Nanobody design against a TusA family sulfurtransferase

The target was a sulfurtransferase of the TusA family: MDVEELKNLKPDLVVDARGQSCPGPMLEAKKALTKVPAGGILEVLSSDKGTRRDLPALCKKMGHEFLGYIEEGGYDRLFVRKKK

The starting nanobody, numbered sequentially along its chain, was: QVQLQESGGGLVQAGGSLRLSCTTSGFTSSFAYLSWFRQAPGEEREFVGEIEISGGGTRYADSVKGRFTISRDNAKNTFYLQMNSLKTEDTAVYYCARAIPVISGGRLRFRADPWGQGTQVTVSS

Modelled complex:
Amino acid sequence: MDVEELKNLKPDLVVDARGQSCPGPMLEAKKALTKVPAGGILEVLSSDKGTRRDLPALCKKMGHEFLGYIEEGGYDRLFVRKKK
Amino acid sequence: QVQLQESGGGLVQAGGSLRLSCTTSGFTSSFAYLSWFRQAPGEEREFVGEIEISGGGTRYADSVKGRFTISRDNAKNTFYLQMNSLKTEDTAVYYCARAIPVISGGRLRFRADPWGQGTQVTVSS
């Protein structure tokens, strides 16, 4: 998805993991995905740039869809669609 | 995409009743709340009340408690704000918004996302 499409997404749940280092953001995202309904959207806030690589990898492993991320000042807004 | 549309506003005499509707499209989540807000000219947006989508629990601002009721039609993605014993000070544009749960440091917070255009309620004396 492009940045404008990402900005218009309406998440069902947000995890604010800013200030956490690896593996904090990934653990919080994995736990939060259990609370997101099928087809729902999780937004993850992370100040660890490693999340840009690790979250897509988690999505591929778990069968979810990584939609992209938006870089803000000092953190990212990362978006995942739960497949099931 | 989640979309919200308010309807049911209009002109009503003081002491009267009016029911507003908020029609939703897209995902509804057990973690989400639907909230009603209002804004009178020259004032800040004021919380009116909210309903937990999955559990149906409600809460209200003190200024409307006992007069306003929020409900949901489970056969439709429609939420209602029933306003009774209306007063001139209830005159405002009314908005519905989806409250989005935010988990931060294990703590649960909410972000309101006002997607509706609003509906005008005018209470005449």

All structures and effects on binding described here came from computed models of the complex, and none was measured.

Trial 1 made the substitutions I100→V + G105→Y in the binder's CDR3 and was predicted to be neutral. In the starting design, I100 rested against target P11, while G105 only grazed target D16. Valine is a shorter version of the same branched, nonpolar side chain, whereas tyrosine adds a large ring. The variant could not be placed reliably on the target, so how either residue fitted was unclear. The starting design remained the baseline.

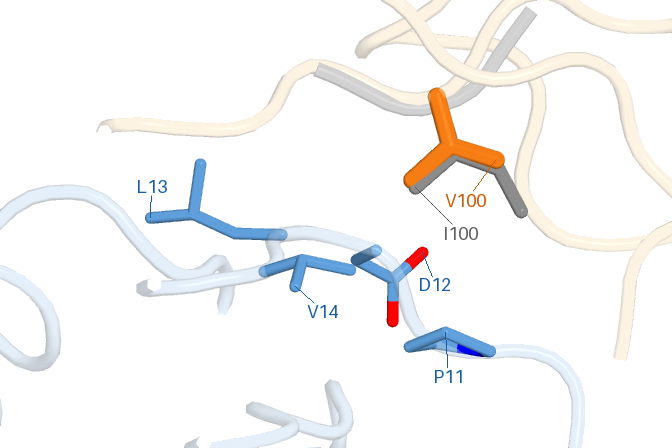
I100→V near target P11, D12, L13 and V14, with the old side chain in gray, the new one in orange and target residues in blue. Only one of the repeated predictions is pictured each time, with dashes for its possible hydrogen bonds; only those that persist from model to model count as bonds in the text.

Trial 2, P101→T + I103→M in CDR3, was predicted to weaken binding. Both original residues lay against L13 in a target strand. Their backbones also hydrogen-bonded to that strand's backbone, P101 at V14 and I103 at V14 and D16. The variant had no dependable pose, but exchanging rigid proline and β-branched isoleucine for more flexible residues may have loosened this pairing.

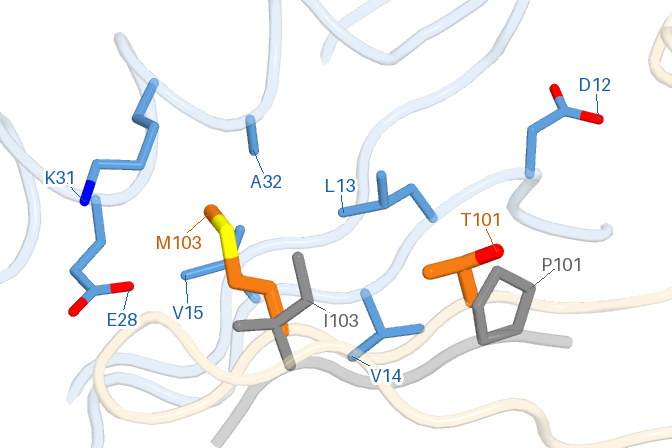
P101→T + I103→M beside target D12, L13, V14 and V15.

In trial 3, F31→D + P101→N gave a poorer predicted binder. F31, in CDR1, had only brushed target D12, while P101 had sat on the target strand. The new contacts could not be established. An aspartate near D12 could cause charge repulsion, and asparagine is a poor substitute for proline against the nonpolar target L13, so either substitution could have been responsible.

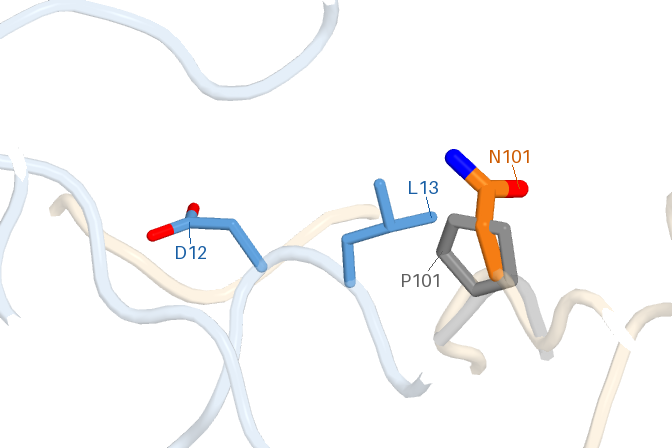
P101→N beside target D12 and L13.

Trial 4 combined R98→L + I100→Y in CDR3 and was predicted to be deleterious. R98 had formed a salt bridge with target D12, leaned on K10 and hydrogen-bonded to the backbone of K10 and P11 in the same target loop. Leucine can supply none of those polar interactions, and tyrosine needs more room than isoleucine beside P11. Without a reliable pose, both explanations remained tentative.

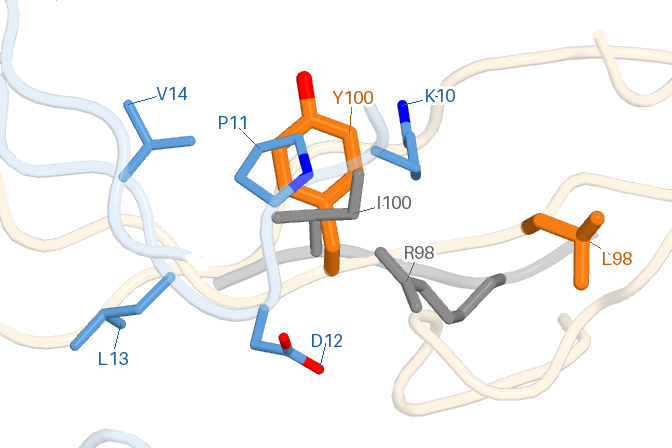
R98→L + I100→Y with target residues K10 through V14.

Trial 5, P101→R + V102→L, was predicted to destabilize the complex. These CDR3 positions had covered target L13 and V14, respectively, and the variant's placement was uncertain. Arginine brings a long, charged chain to a nonpolar contact, and leucine favors an extended backbone less than valine does. Every replacement of P101 had fared poorly, which suggested a role for proline, although each came with a second substitution.

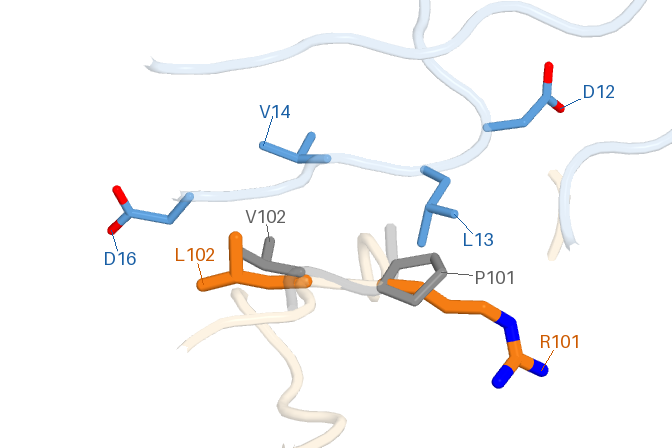
P101→R + V102→L near target D12, L13, V14 and D16.

Trial 6 introduced A32→S + A112→Y and was predicted to strengthen binding greatly. Neither position 32 in CDR1 nor position 112 in CDR3 touched the target consistently, before or after, so the contacts did not explain the gain. A new hydroxyl or aromatic ring might have supported the binder's own loops, but the two effects could not be separated. Both substitutions were carried forward in the new baseline.

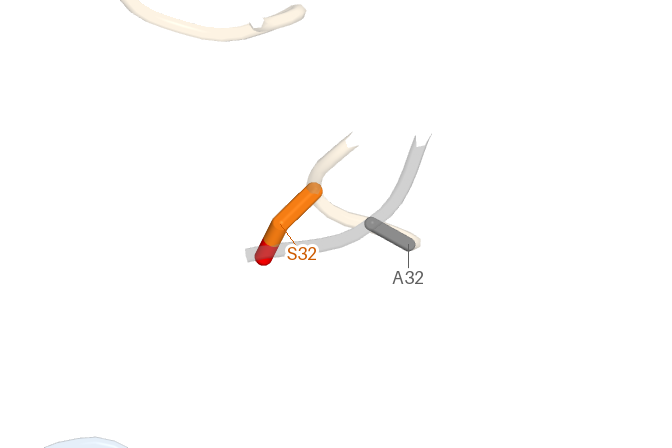
A32→S, with no target residue close enough to be drawn.

In trial 7, the CDR3 pair A99→G + G105→L was predicted to be damaging. Position 99 had no lasting contact in either form. Position 105 traded a glancing contact with target D16 for an equally faint one with target Q20, and binder S104 lost its packing against D16. Adding flexibility at one position and removing it at the other may have disturbed the loop, and a new contact between binder F31 and target L13 did not compensate.

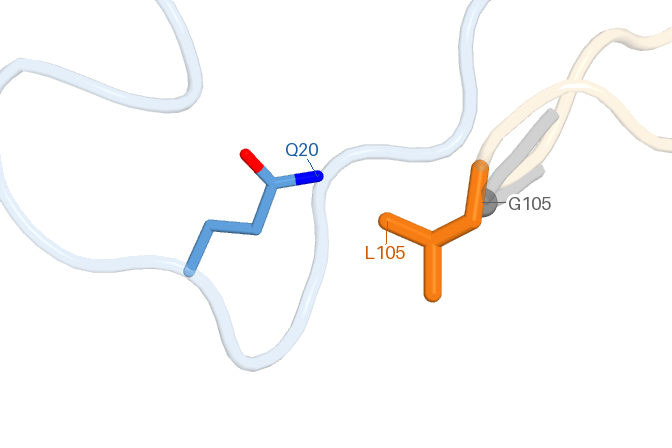
G105→L near target Q20.

Trial 8, V102→Q + R111→N in CDR3, produced a much poorer predicted binder. V102 had made a nonpolar contact with target V14, and R111 had formed a salt bridge with target E43, despite lying near the positive target R77. No trustworthy pose emerged. Glutamine makes the first site polar, and asparagine is too short and lacks the charge to replace arginine, so both could have contributed.

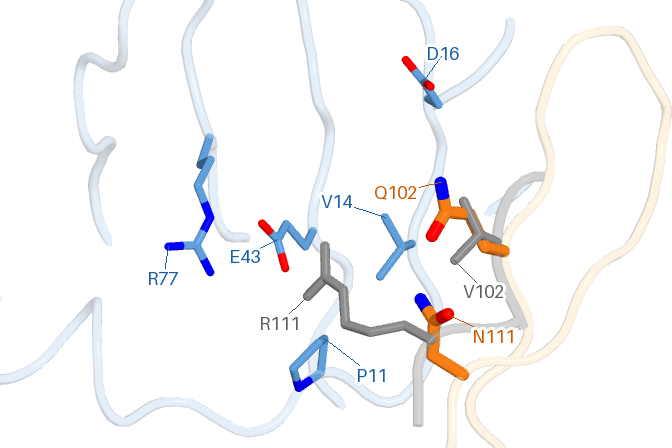
V102→Q + R111→N with target P11, V14, D16, E43 and R77.

Trial 9 tested I100→Y + D113→Y and was predicted to be strongly deleterious. In the baseline CDR3, I100 met target P11, while D113 lay against target K10 and formed a salt bridge with it. The variant could not be positioned with confidence. Crowding at P11 and loss of the negative charge facing K10 were both plausible causes.

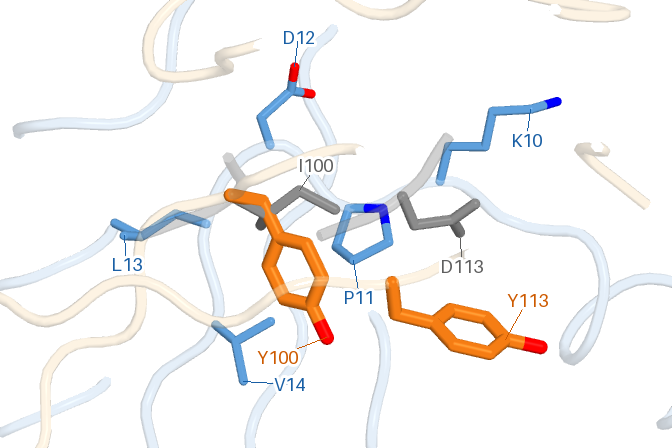
I100→Y + D113→Y with target residues K10 through V14.

Trial 10, Y33→A + Y112→Q, was predicted to weaken binding. Neither the CDR1 tyrosine nor the CDR3 tyrosine had a persistent contact with the target, and neither replacement gained one. Any explanation was therefore indirect: one or both rings may have helped hold the binder's loops in shape.

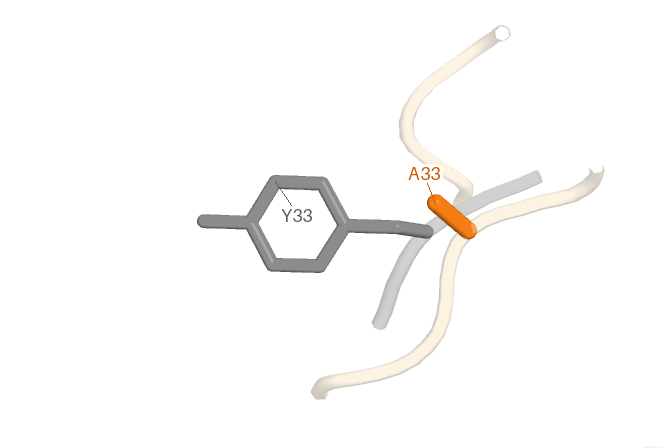
Y33→A, with no target residue near enough to appear.

In trial 11, I100→T + F110→Y in CDR3 was predicted to destabilize the complex. T100 kept the contact with target P11 and also reached D12, while position 110 remained without a steady partner. Binder F31 additionally settled against target K35, so added contacts did not ensure a better prediction. Threonine resembles isoleucine in its branching, but its hydroxyl may suit the proline surface less well. A cost from Y110 could not be excluded.

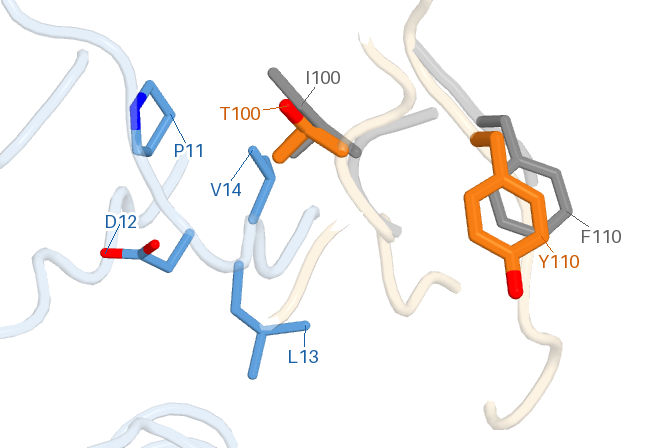
I100→T + F110→Y with target P11, D12, L13 and V14.

Trial 12 made I100→T + R111→E and was predicted to be severely damaging. T100 still touched target P11, but E111 lost the salt bridge to target E43 and found no stable alternative, even with target R77 nearby. Binder D113 also stopped packing against target K10, which binder V2 now touched. Because trial 11 shared I100→T, the larger loss here pointed toward the charge reversal, which would set one glutamate against another.

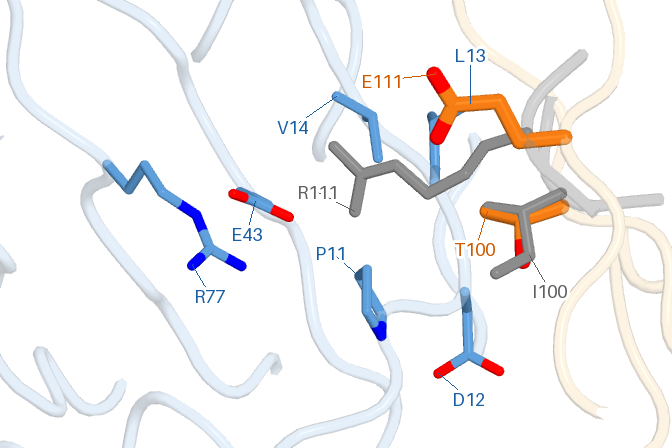
I100→T + R111→E with target residues including P11, E43 and R77.

Trial 13, R98→S + D113→I, was predicted to weaken binding sharply. In this baseline, the two CDR3 residues formed salt bridges with the same target loop, R98 with D12 and D113 with K10. Both bridges disappeared. S98 hydrogen-bonded to K10 instead, I113 made no regular contact, and binder I100 gained some packing on K10. These uncharged contacts were apparently a poor exchange for complementary charges.

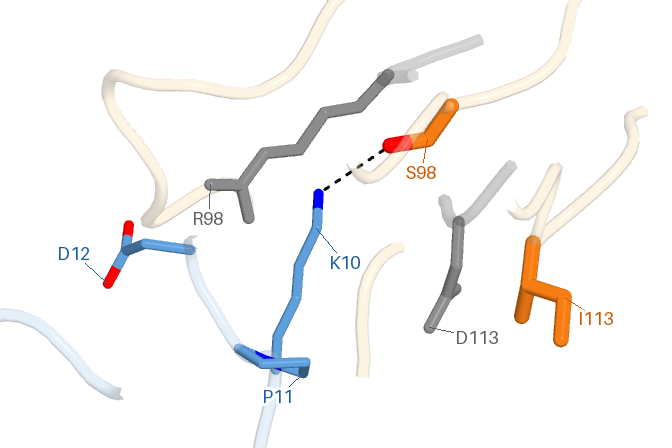
R98→S + D113→I beside target K10, P11 and D12.

In trial 14, S29→N + I100→W gave a far poorer predicted binder. S29, in CDR1, had hydrogen-bonded to target D12, and I100 had rested on target P11. The variant's pose was unresolved, as it had been whenever tyrosine occupied position 100. That pattern suggested that large aromatic rings fit badly there, although the change at position 29 might also have mattered.

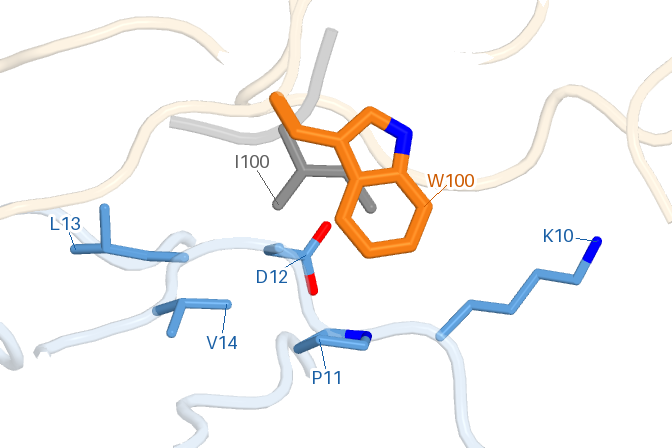
I100→W with target residues K10 through V14.

Trial 15 placed S30→P + F31→L in CDR1 and was predicted to be beneficial. Previously, S30 had just skimmed target D12, and F31 had no consistent contact. Now P30 lay against P37 in another target loop, and L31 touched both D12 and P37. Compact nonpolar side chains suit a proline surface, and P30 may also have stiffened CDR1. The pair joined the baseline together.

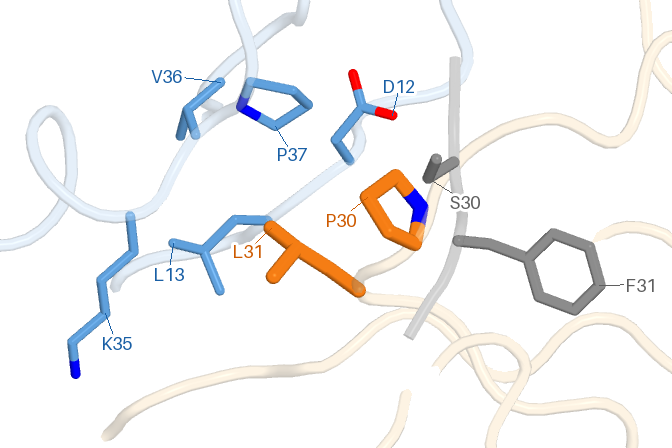
S30→P + F31→L near target D12, L13, K35, V36 and P37.

Trial 16, R98→Q + I103→F in CDR3, was predicted to be tolerated, with no clear gain. F103 preserved the packing on target L13 and the backbone hydrogen bonds to V14 and D16, as another hydrophobic residue reasonably could. Q98 lost arginine's hydrogen bond to the backbone of target P11. R98 no longer formed a salt bridge with target D12 in this baseline, which may have made it easier to replace. Neither substitution was kept.

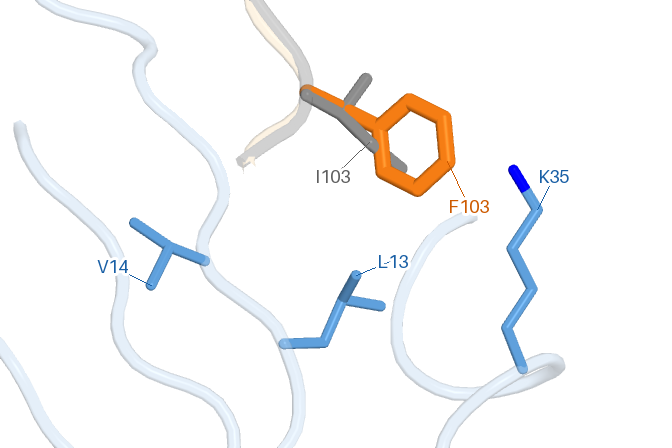
I103→F near target L13, V14 and K35.

Trial 17 made P30→S + Y112→L and was predicted to be deleterious. Restoring serine in CDR1 removed that position's contact with target P37, and binder L31 lost its packing against target D12. Position 112 again had no steady contact. The result was consistent with a useful role for P30, an indirect role for the Y112 ring, or both.

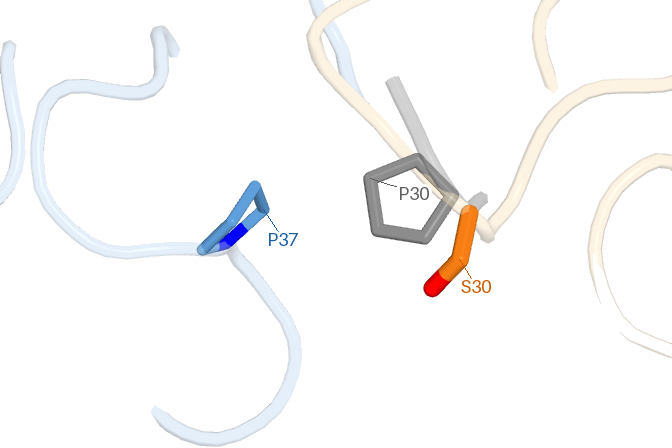
P30→S near target P37.

In trial 18, L31→F + R109→H yielded a poorer predicted binder. L31 had fitted against target D12 and P37, whereas phenylalanine only grazed D12. Position 109 in CDR3 did not engage the target steadily as either residue. The lost CDR1 packing was the more visible explanation, but the trial did not isolate it.

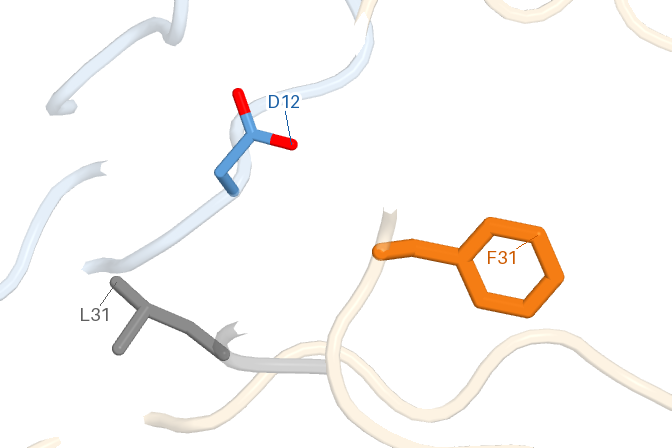
L31→F near target D12, with the old binder laid onto the new pose.

Trial 19, S29→R + R98→H, was predicted to stabilize the complex. In CDR1, S29 had offered a hydrogen bond to target D12. The longer, positive R29 formed a salt bridge with D12, lay against K10 and D12, and hydrogen-bonded to the K10 backbone. In CDR3, H98 gave up the hydrogen bond to the target P11 backbone. Binder P30 and L31 also lost their packing on target P37 and D12, respectively. R29 seemed to take over much of the role R98 had played in the starting design, although its effect was not tested alone. This variant became the baseline.

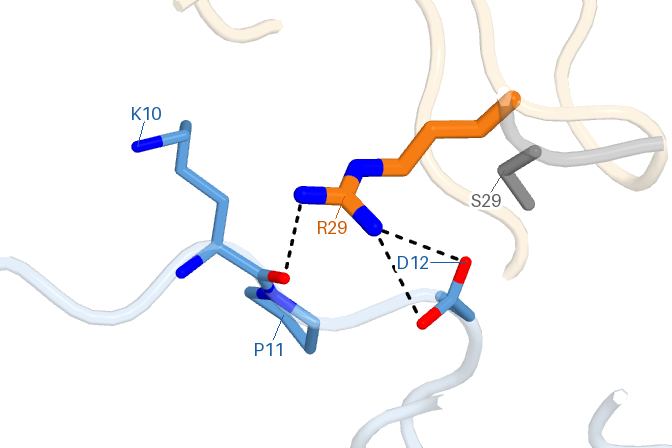
S29→R beside target K10, P11 and D12.

The best design overall came from trial 19 and was a far better predicted binder than the start, with a confidently modelled interface. It carried S29→R + S30→P + F31→L + A32→S + R98→H + A112→Y.

Its sequence was: QVQLQESGGGLVQAGGSLRLSCTTSGFTRPLSYLSWFRQAPGEEREFVGEIEISGGGTRYADSVKGRFTISRDNAKNTFYLQMNSLKTEDTAVYYCAHAIPVISGGRLRFRYDPWGQGTQVTVSS

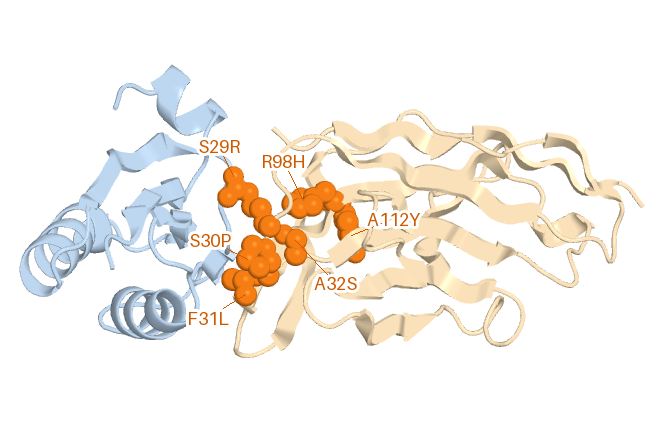
The whole final complex, with the target in pale blue, the binder in pale orange and side chains that differ from the start as orange spheres.

Against this target, the predictions favored a CDR3 running along the strand from L13 to D16. Binder P101 and I103 supplied the backbone hydrogen bonds and covered target L13, with I103 also reaching K35 in a target helix. Binder I100, V102 and S104 met target P11, V14 and D16, respectively. The preferred pattern was a modest, branched, nonpolar side chain at 100 and 102, proline at 101 and a hydrophobic residue at 103, where phenylalanine also appeared acceptable.

Around that core, the predictions favored complementary charges: an arginine able to reach target D12 and the neighboring backbone, finally supplied from position 29, and another at 111 facing target E43. They also favored keeping P30, L31, S32, Y33, Y112 and D113, although none was among the final design's steady contacts and all were tested only in pairs. The changes to avoid, on the same paired evidence, were large aromatic or polar residues at 100, replacement of P101, removal or reversal of the charge at 111, and leaving the target's K10 to D12 loop without a charged partner.